# Redesigning a minibinder against a bacterial glycosyltransferase, one substitution at a time

Target, a glycosyltransferase from Synechococcales (possibly one domain of it): MHRALLTFAQALLIEPRCPICYGPWDSPLPPTATCTTCMDALALPSQGLKGLLPLPWCALGTYAGPLRQLLLKLRERRQGKALAALVQLLSDRFTLPATAVLVPIPSWKRRRSNPLPQRIALGLGRPTEELLHRTRAGLSQHHLNKRQRQTNLMGVFQTCPLPHHQALSSVWLVDDILTTGSTALAARQALEAAGHRVAGLICLGRTPSKERRR

Starting design, a 74-residue minibinder: MLIHIRAEDAEEHAEVVALVELAAGGSDRVTIYANSFPGRDDDGRPAEVYRVVVDIEDLDGEVELTAAEVLRLQ

Predicted starting complex, target first:
Amino acid sequence: MHRALLTFAQALLIEPRCPICYGPWDSPLPPTATCTTCMDALALPSQGLKGLLPLPWCALGTYAGPLRQLLLKLRERRQGKALAALVQLLSDRFTLPATAVLVPIPSWKRRRSNPLPQRIALGLGRPTEELLHRTRAGLSQHHLNKRQRQTNLMGVFQTCPLPHHQALSSVWLVDDILTTGSTALAARQALEAAGHRVAGLICLGRTPSKERRR
Amino acid sequence: MLIHIRAEDAEEHAEVVALVELAAGGSDRVTIYANSFPGRDDDGRPAEVYRVVVDIEDLDGEVELTAAEVLRLQ
């Protein structure tokens, strides 16, 4: 009993640090996901962002400015506490349906440098199924131009079955950044072919409208 | 490395969370996810799922443990 109390007291003496800048908290209480300086710098919309094109989506913010710089760092360096803080901010803005099951989109060209969709799903704290895998056909498409890849969306992903031939009624795709949406559409197509219903996509960053047109 | 820990109830979940936070919560290399949500038990019946995931940077692998196994390590 004395050792447990001492250990608990020692844990209480650790001063929390901002998971993004590692500086001290500059607000009195309660602790937020990040310090006030980082919140001001990120300038995230209080309600997040939503849209319907190319598929229903919601995002923490626009992939620009300080958020873009932070997401680039997270893709390059595994800063799990910083990512968890951003996912907490995402969770504060969006409540997914109770039936939602998360399906992270696997990375094509990054080994361990972009584990973000899977870790975002962990941070959202909802049922998660790793249903999507790259196919051999998707790998051989690397020589196609953009138009040819968009025409050949089928076969980029395949799915694995769930136990008891279960079909999910409310899949939410998870990605770190939504750009043109071509990958998300291919993912949706594969999941729908397997009998699942994709309700939308949740992510940390959505590219600005000007970049989406090009 | 991901260490997935499943607890059978809320009390066991809280005990694992406290242990894992004490052991590793201060490390910059470790992120702890503690969640509960509606799901199914091993028999397929509706049941609350109690989960703790420990994500250790720069280590490879994925391990599943029960809360009982983790608590025996004390």
């Amino acid at each position: 009993m004395h050792r447990a109390l001492l250990t608990f007291a020692q844990a209480l003496l650790i001063e929390p640090r901002c998971p993004i800048c590692y500086g001290p908290w500059d607000s009195p209480l309660p602790p937020t996901a990040t310090c006030t300086t980082c919140m001001d710098a990120l300038a995230l919309p209080s309600q997040g962002l939503k849209g319907l094109l190319p598929l229903p989506w919601c995002a923490l913010g626009t992939y620009a400015g300080p958020l873009r710089q932070l997401l680039l760092k997270l893709r390059e360096r595994r800063q799990g506490k910083a990512l968890a803080a951003l996912v907490q901010l995402l969770s504060d803005r969006f409540t997914l349906p109770a039936t939602a099951v998360l399906v992270p989109i696997p990375s094509w060209k990054r080994r361990r440098s972009n584990p973000l969709p899977q870790r975002i799903a962990l941070g959202l704290g909802r049922p998660t199924e790793e249903l999507l895998h790259r196919t051999r056909a998707g790998l051989s498409q690397h020589h196609l131009n953009k138009r040819q890849r968009q025409t050949n969306l089928m076969g980029v992903f395949q799915t694995c079955p769930l136990p008891h031939h279960q079909a999910l009624s409310s899949v939410w795709l998870v990605d770190d950044i939504l750009t043109t949406g071509s990958t998300a559409l291919a993912a949706r197509q594969a999941l729908e072919a397997a009998g699942h219903r994709v309700a939308g996509l949740i992510c940390l960053g959505r590219t600005p409208s000007k970049e989406r047109r090009r | 490395m991901l260490i997935h820990i499943r607890a059978e109830d809320a009390e066991e979940h809280a005990e694992v969370v406290a242990l894992v936070e004490l052991a590793a919560g201060g490390s910059d290399r470790v992120t702890i996810y503690a969640n509960s949500f509606p799901g199914r038990d091993d028999d397929g019946r509706p049941a609350e799922v109690y989960r703790v995931v420990v994500d250790i940077e720069d280590l490879d692998g994925e391990v599943e443990l029960t809360a009982a196994e983790v608590l025996r390590l004390q």

The structures and the outcomes below all come from computation, not measurement: they are what a structure prediction model expects, and real binding may differ.

The site on the target combines positive charge with small greasy patches. Arg78, Gln79, Gly80 and Lys81 form one stretch, Arg119, Leu122 and Gly123 lie along a helix, and Gly125, Arg126 and Pro127 follow in a loop. The starting binder meets this surface mostly with its β-strands. Its Asp55 forms a salt bridge with target Arg119, while its Leu2, Tyr33 and Val53 cover target Leu122. The side chain of its Thr31 hydrogen-bonds to the backbone of target Lys81, and that of its Glu57 to the backbone of target Gly80. Its Asn35 and Phe37 sit against the target's Gly125 loop, and its Leu22, on helix 1, rests on target Thr7.

Each step below was built on the best design so far and compared with it.

## Step 1: L22N

This substitution on the binder's helix 1 was predicted to diminish binding, so the starting design was kept. Leu22 had rested against target Thr7. Asn22 made no lasting contact with the target, and the binder settled into a shifted position. A likely reason is that asparagine, being polar, is a poor replacement for a greasy side chain in a packing role.

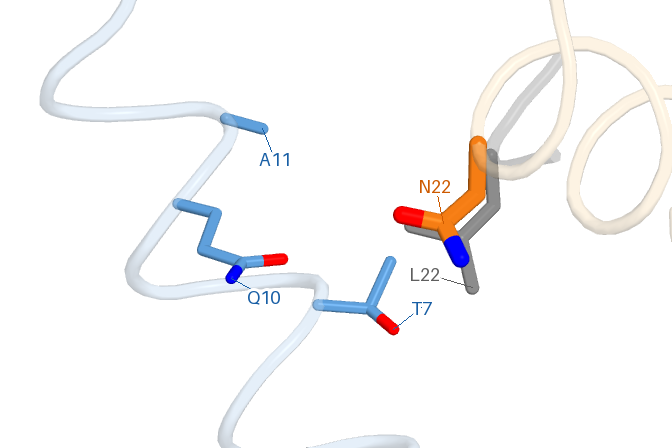
Close-up of L22N, with the old side chain in gray, the new one in orange and the target's Thr7, Gln10 and Ala11 in blue. Dashes in these pictures mark polar contacts in a single prediction; the text goes by what most predictions agree on, which may be fewer bonds.

## Step 2: L59F

In a binder loop, leucine gave way to the larger, aromatic phenylalanine. Predicted binding stayed about the same, and the substitution was not kept. Either side chain only grazed target Arg78. Elsewhere, the binder's Arg40 gained a hydrogen bond to target Gln166 and its Gly44 a backbone one to target His164, while its Gly25 lost its backbone hydrogen bond to target Lys81. These changes may simply have offset one another.

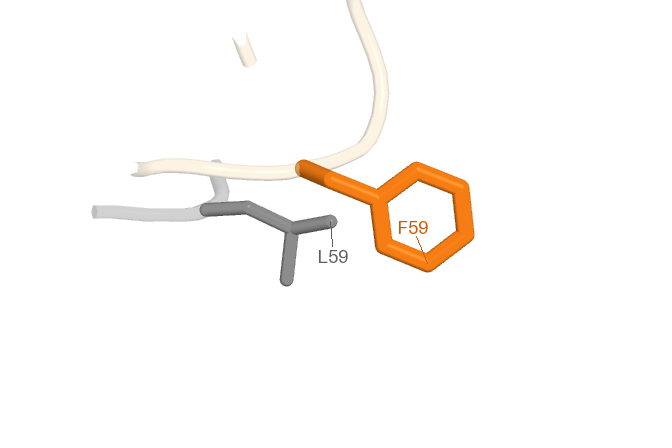
Close-up of L59F; no target residue is close enough to be drawn.

## Step 3: R51Q

Here a charged residue on the binder's strand 3 became a neutral one, and the model expected binding to improve. R51Q was carried forward. Arg51 had lightly touched target Leu122, Gly125 and Arg126; Gln51 kept only the touch on Leu122. The binder shifted, and the side chain of its Asn35 gained a hydrogen bond to the backbone of target Leu122, although its Leu2 lost its packing on Leu122 and its Glu57 its packing on Arg78. One plausible reason is relief of repulsion, since Arg51 had placed a positive charge near the target's own Arg126.

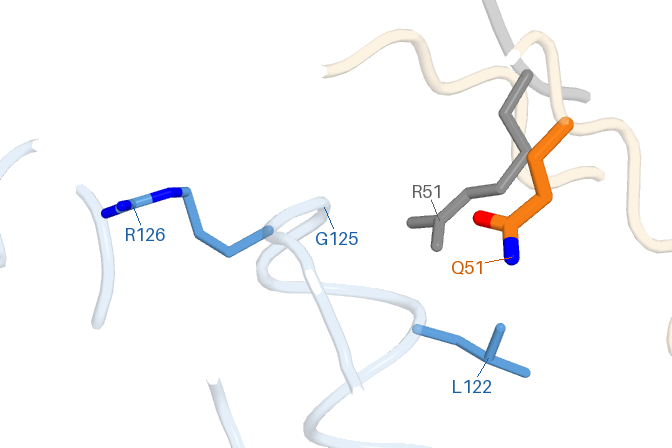
Close-up of R51Q with the target's Leu122, Gly125 and Arg126.

## Step 4: N35Q

This substitution on strand 2 lengthened a side chain while keeping its amide group. It was predicted to diminish binding severely, and it was dropped. In the best design so far, the Asn35 side chain hydrogen-bonded to the backbone of target Leu122 and lay against target Gly125. With Gln35 the model could no longer place the binder reliably. The chemistry is the same, so the extra length is the likely problem.

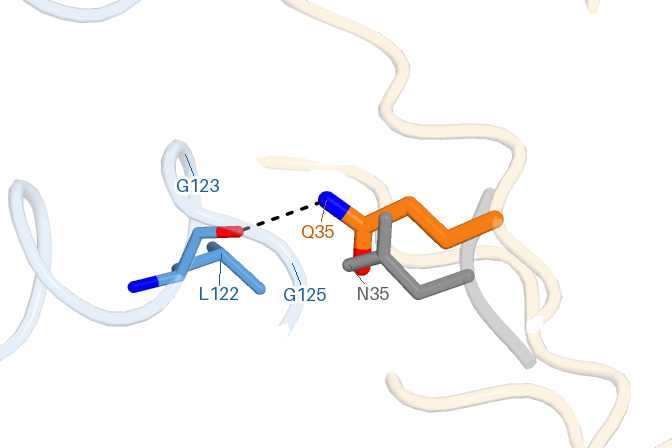
Close-up of N35Q with the target's Leu122, Gly123 and Gly125.

## Step 5: L2I

On strand 1, one greasy residue replaced another of equal size but different branching. Binding was predicted to diminish, and Leu2 stayed. The contacts do not explain this. Leu2 had only brushed target Arg78, whereas Ile2 settled on target Leu122. The binder also shifted, bringing its Tyr33 onto target Ala84 and its Glu57 onto target Arg78. More contact did not mean a better prediction.

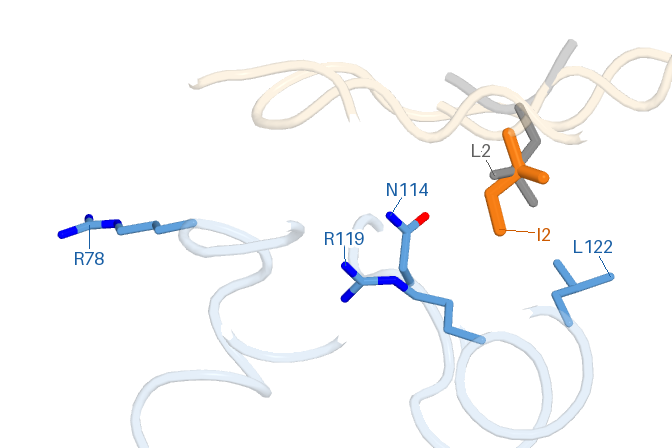
Close-up of L2I with the target's Arg78, Asn114, Arg119 and Leu122.

## Step 6: D60E

This loop substitution kept the negative charge and added length. It made almost no difference to predicted binding, and Asp60 was retained. Both acids merely skimmed target Ser113. The binder's Gly25 lost its backbone hydrogen bond to target Lys81, apparently at little cost.

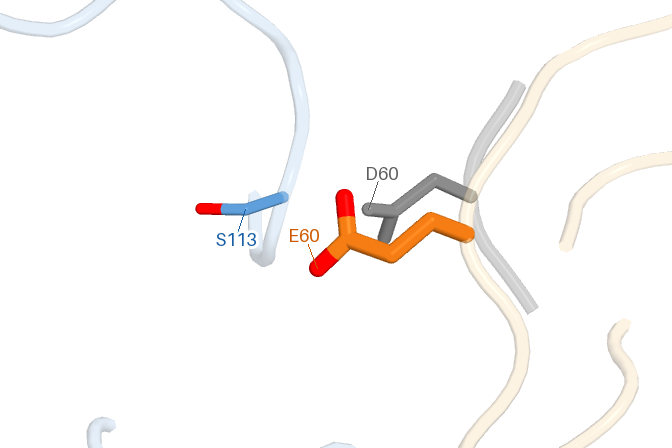
Close-up of D60E with the target's Ser113.

## Step 7: R40Y + E57D

Two binder loops changed together, one swapping a charged residue for an aromatic one, the other shortening an acid. The pair was predicted to boost binding greatly, and both substitutions were carried forward. Tyr40 kept Arg40's hydrogen bond to target Gln166 and added packing on target His164. Glu57 had hydrogen-bonded through its side chain to the backbone of target Gln79; Asp57 did so to the backbone of Gly80 instead, and lay against both Arg78 and Gln79. The binder's Leu2 also returned to target Leu122, and its Ile56 gained a backbone hydrogen bond to Arg78. This step alone cannot divide the credit.

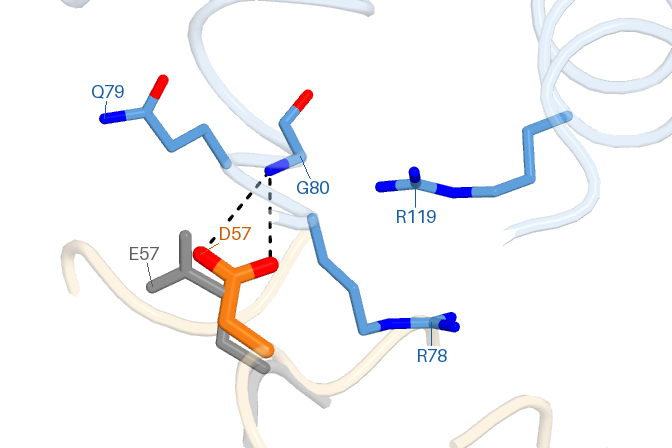
Close-up of E57D with the target's Arg78, Gln79, Gly80 and Arg119.

## Step 8: M1E

A negative charge was introduced at the start of the binder's strand 1. The model expected weaker binding, so Met1 remained. Although target Arg78 is close by, Glu1 touched it no more than Met1 had. Leu2 gained packing on target Arg119, but the binder's Thr31 lost its side-chain hydrogen bond to the backbone of target Gly80, and its Asp55 lost its salt bridge with Arg78. Those losses fit the decline, and suggest that an acid near an arginine is no help unless the two actually pair.

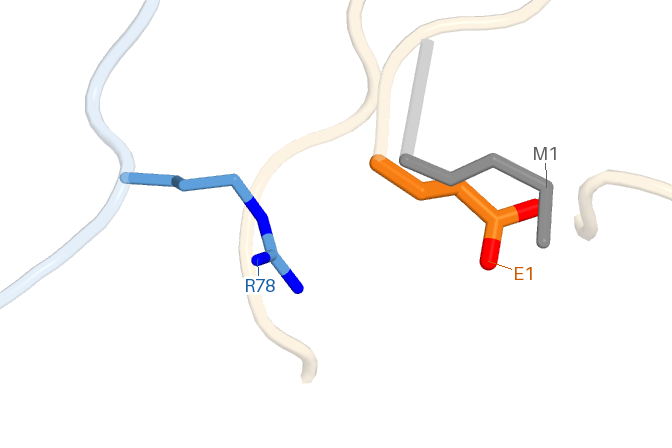
Close-up of M1E with the target's Arg78.

## Step 9: Y40R

This substitution undid half of step 7, restoring arginine at position 40 while keeping Asp57. Predicted binding hardly changed, and Tyr40 stayed in the best design so far. Arg40 lost the packing on target His164 and the hydrogen bond to target Gln166, which it now only grazed. Those contacts therefore seem to count for little. Since the design did about as well without Tyr40, most of the gain in step 7 probably came from E57D.

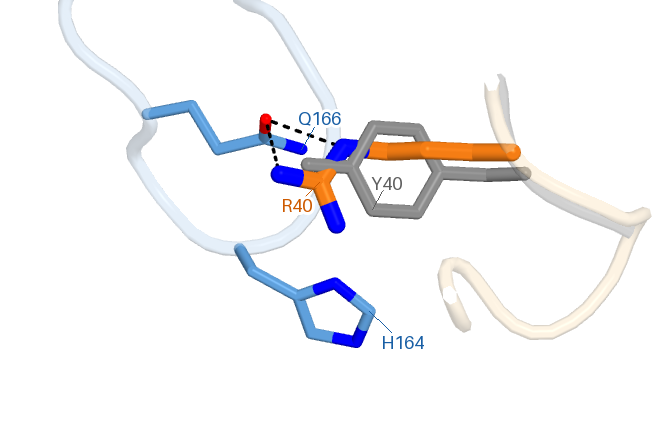
Close-up of Y40R with the target's His164 and Gln166.

## Step 10: L2V

Position 2 was tested again, this time with a smaller greasy residue. The substitution was predicted to diminish binding and was rejected. Leu2 had been resting on target Leu122; Val2 only skimmed target Arg78, and the binder's Ile56 lost its backbone hydrogen bond to Arg78. Valine's smaller size may explain the lost packing, but Ile2 did reach Leu122 in step 5 and still fared worse, so that contact cannot be the whole story.

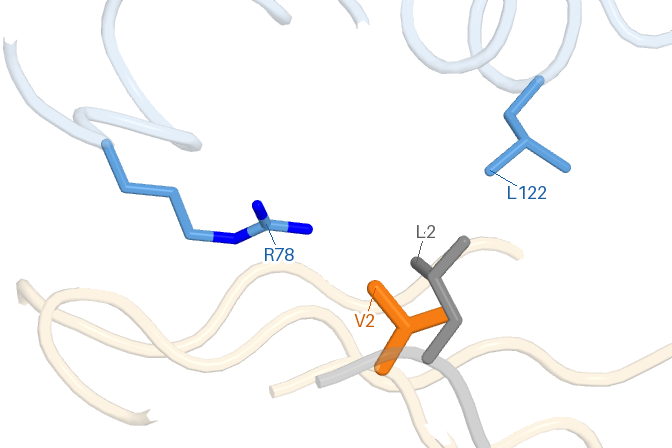
Close-up of L2V with the target's Arg78 and Leu122.

## Step 11: F37V + D57Y

One substitution trimmed an aromatic residue on strand 2, and the other replaced the loop acid at position 57 with an aromatic. Together they were predicted to diminish binding drastically, and neither was kept. Phe37 had covered target Arg126 and Pro127. Asp57 had lain against target Arg78 and Gln79, with its side chain hydrogen-bonded to the backbone of Gly80. The model found no dependable placement for the double variant. Lost aromatic surface and lost negative charge could each have contributed, and the step does not separate them.

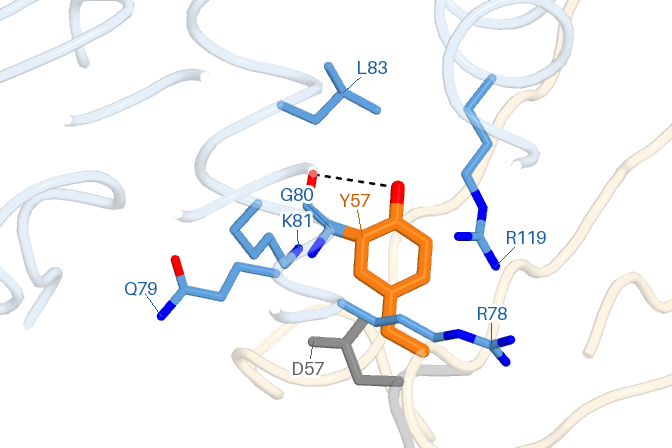
Close-up of D57Y with the target's Arg78, Gln79, Gly80, Lys81, Leu83 and Arg119.

## Step 12: Y33E + D55F

This pair put an acid where an aromatic had been on strand 2, and an aromatic where an acid had been on strand 3. A severe loss of binding was predicted, and the best design so far was unchanged. Tyr33 had packed against target Leu122 and Gly123, while Asp55 had formed salt bridges with target Arg78 and Arg119. The model could not settle on a position for the new binder. The swap plausibly set charge against a greasy patch and removed it from the arginines, though the two effects cannot be told apart.

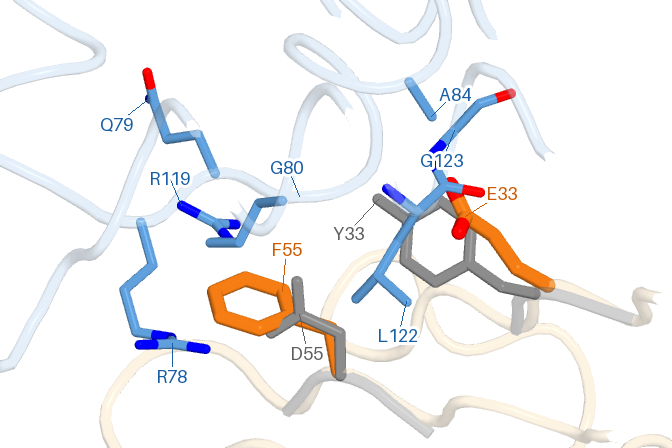
Close-up of Y33E and D55F, laid onto the earlier design's pose, with the target's Arg78, Gln79, Gly80, Ala84, Arg119, Leu122 and Gly123.

## Step 13: T31L + F37A

Both substitutions fell on strand 2: a small polar residue became a larger greasy one, and an aromatic was cut back to a methyl group. Predicted binding dropped sharply, and both were discarded. The Thr31 side chain had hydrogen-bonded to the backbone of target Gly80 and Lys81 while resting on Gly80, and Phe37 had covered target Arg126 and Pro127. Again no trustworthy placement emerged. Alanine offers far less surface than phenylalanine, which may be part of the reason, but leucine's share is unknown.

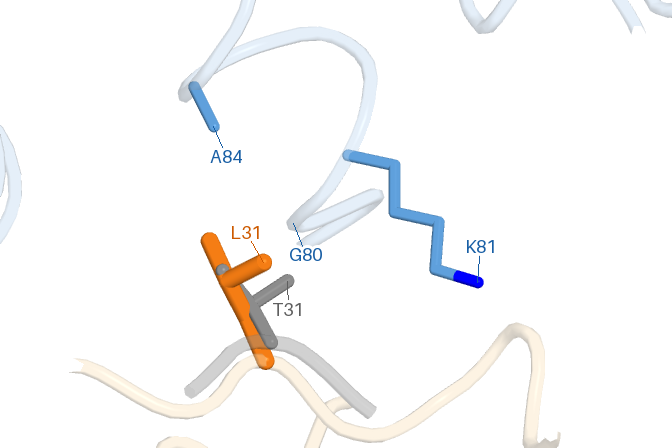
Close-up of T31L with the target's Gly80, Lys81 and Ala84.

## Step 14: S27W

A small loop residue was exchanged for the largest aromatic. The prediction was essentially unchanged, and Ser27 was kept. Both residues only brushed target Lys81. Tryptophan's bulk was tolerated, but it found no new surface to cover.

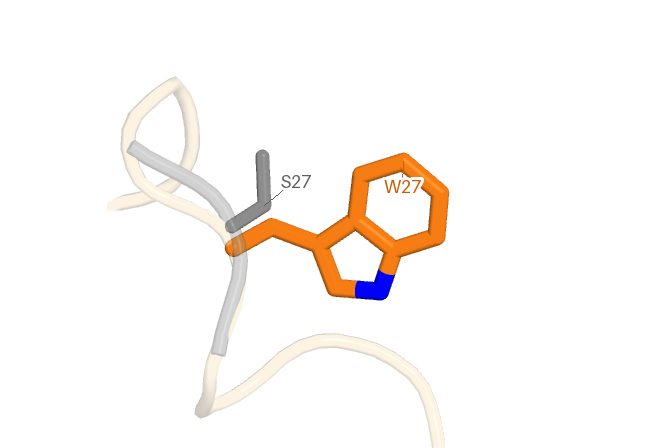
Close-up of S27W; no target residue is close enough to be drawn.

## Step 15: G25D + T31A

An acid entered a binder loop while threonine on strand 2 lost its hydroxyl. The pair was predicted to diminish binding greatly, and neither substitution was carried forward. Asp25 grazed target Ile14 rather than Lys81. Ala31 still rested on target Gly80 but lost the side-chain hydrogen bonds to the backbone of Gly80 and Lys81. The binder's Val30 and Ile56 also lost backbone hydrogen bonds, to Lys81 and Arg78. There were gains too: a backbone hydrogen bond from Ser27 to Lys81, packing of Tyr33 on Ala84, and a salt bridge between Asp57 and Arg119. The contacts do not show which substitution did the harm.

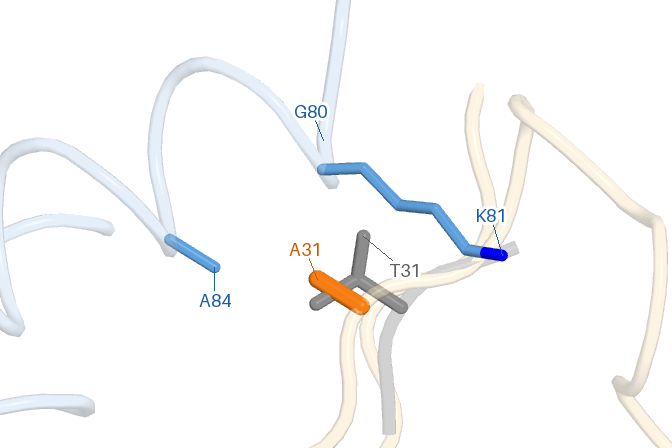
Close-up of T31A with the target's Gly80, Lys81 and Ala84.

## Step 16: I56V

On strand 3, isoleucine became the slightly smaller valine. Predicted binding was about level, and Ile56 stayed. The residue's backbone hydrogen bond to target Arg78 survived, as might be expected when only the side chain is trimmed.

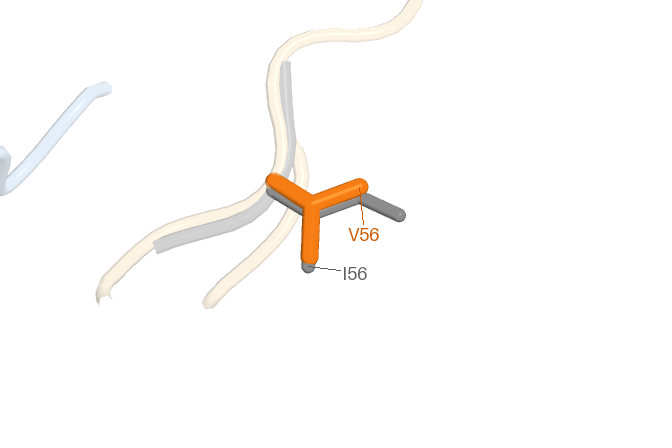
Close-up of I56V; no target residue is close enough to be drawn.

## Step 17: I56H

The same position then received a polar, aromatic histidine. This was predicted to boost binding, and I56H was carried forward. The backbone hydrogen bond to target Arg78 remained, and the new side chain made no recorded contact of its own. Around it, the binder's Leu59 gained a backbone hydrogen bond to Arg78, Ser27 gained one to target Lys81, and Asp55 packed on target Arg119. In exchange, Leu2 left target Leu122, Val30 lost its backbone hydrogen bond to Lys81, and Asp55 lost its salt bridge with Arg78. The benefit looks indirect, and the contacts do not fully explain it.

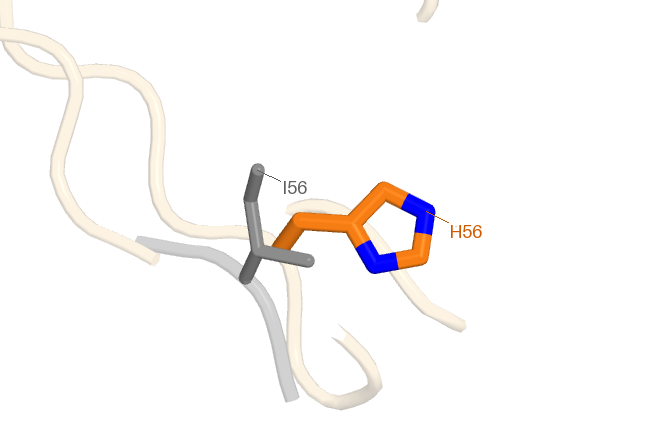
Close-up of I56H; no target residue is close enough to be drawn.

## Step 18: T31V

This time threonine 31 was replaced alone, by a greasy residue of nearly the same size. Binding was predicted to hold about steady, and Thr31 was kept. Val31 gave up the side-chain hydrogen bonds to the backbone of target Gly80 and Lys81 but packed against both residues, which may have compensated. Losing those hydrogen bonds is therefore not enough, by itself, to account for the large drop in step 15.

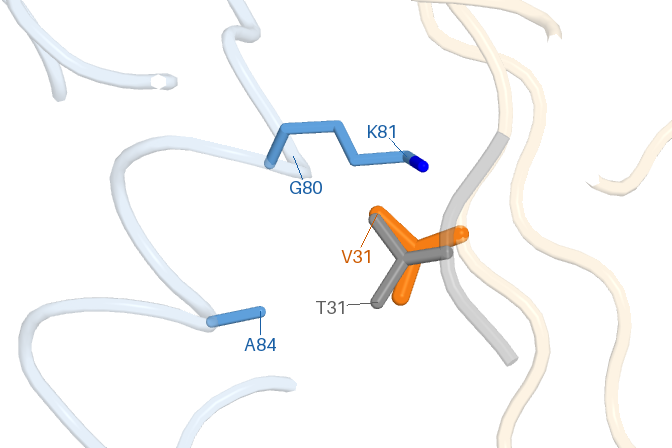
Close-up of T31V with the target's Gly80, Lys81 and Ala84.

## The final design

The best design overall was the one from step 17, which carries R40Y, R51Q, I56H and E57D. It is predicted to bind far better than the starting design.

Final design: MLIHIRAEDAEEHAEVVALVELAAGGSDRVTIYANSFPGYDDDGRPAEVYQVVVDHDDLDGEVELTAAEVLRLQ

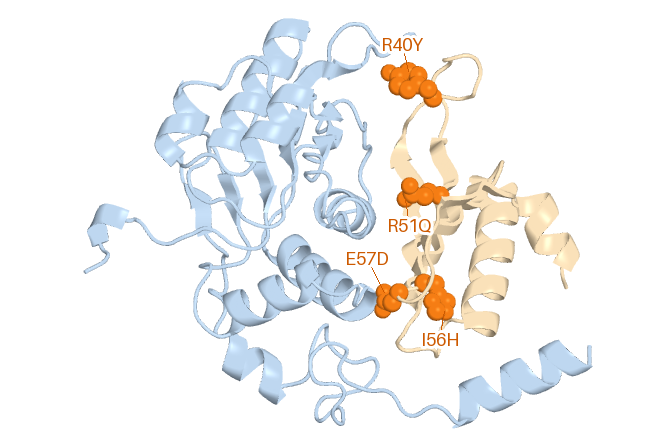
The whole final complex, with the target in pale blue, the binder in pale orange and the side chains that differ from the start as orange spheres.

## What this target wants from a binder

The predictions favor acids facing the target's arginines. In the final model, binder Asp55 pairs with target Arg119 and Asp60 with Arg78, while Asp57 lies against Arg78 and hydrogen-bonds to the backbone of Gly80. At position 57 the shorter aspartate appears better than glutamate. An acid placed nearby without pairing, as at position 1, did not help, and removing the arginine at position 51 did.

Strand 2 carries the center of the interface. Position 35 wants asparagine, and the longer glutamine was strongly disfavored. Position 33 probably wants an aromatic against target Leu122, and position 37 a phenylalanine over Arg126 and Pro127, though every replacement there was tested alongside another change. Position 31 accepts threonine or valine; alanine and leucine appeared only in pairs that failed in the model, so they remain doubtful.

At the edges, leucine is favored at position 2 over isoleucine or valine, and a greasy residue at position 22 over asparagine. Histidine is favored at position 56, for reasons the contacts leave open. Positions 27, 40, 59 and 60 tolerated the substitutions tried, so they offer freedom but little predicted gain. The main things to avoid are extra positive charge near Arg126, extra length at position 35 and, more tentatively, the loss of strand 2's aromatics or of the acids at positions 55 and 57.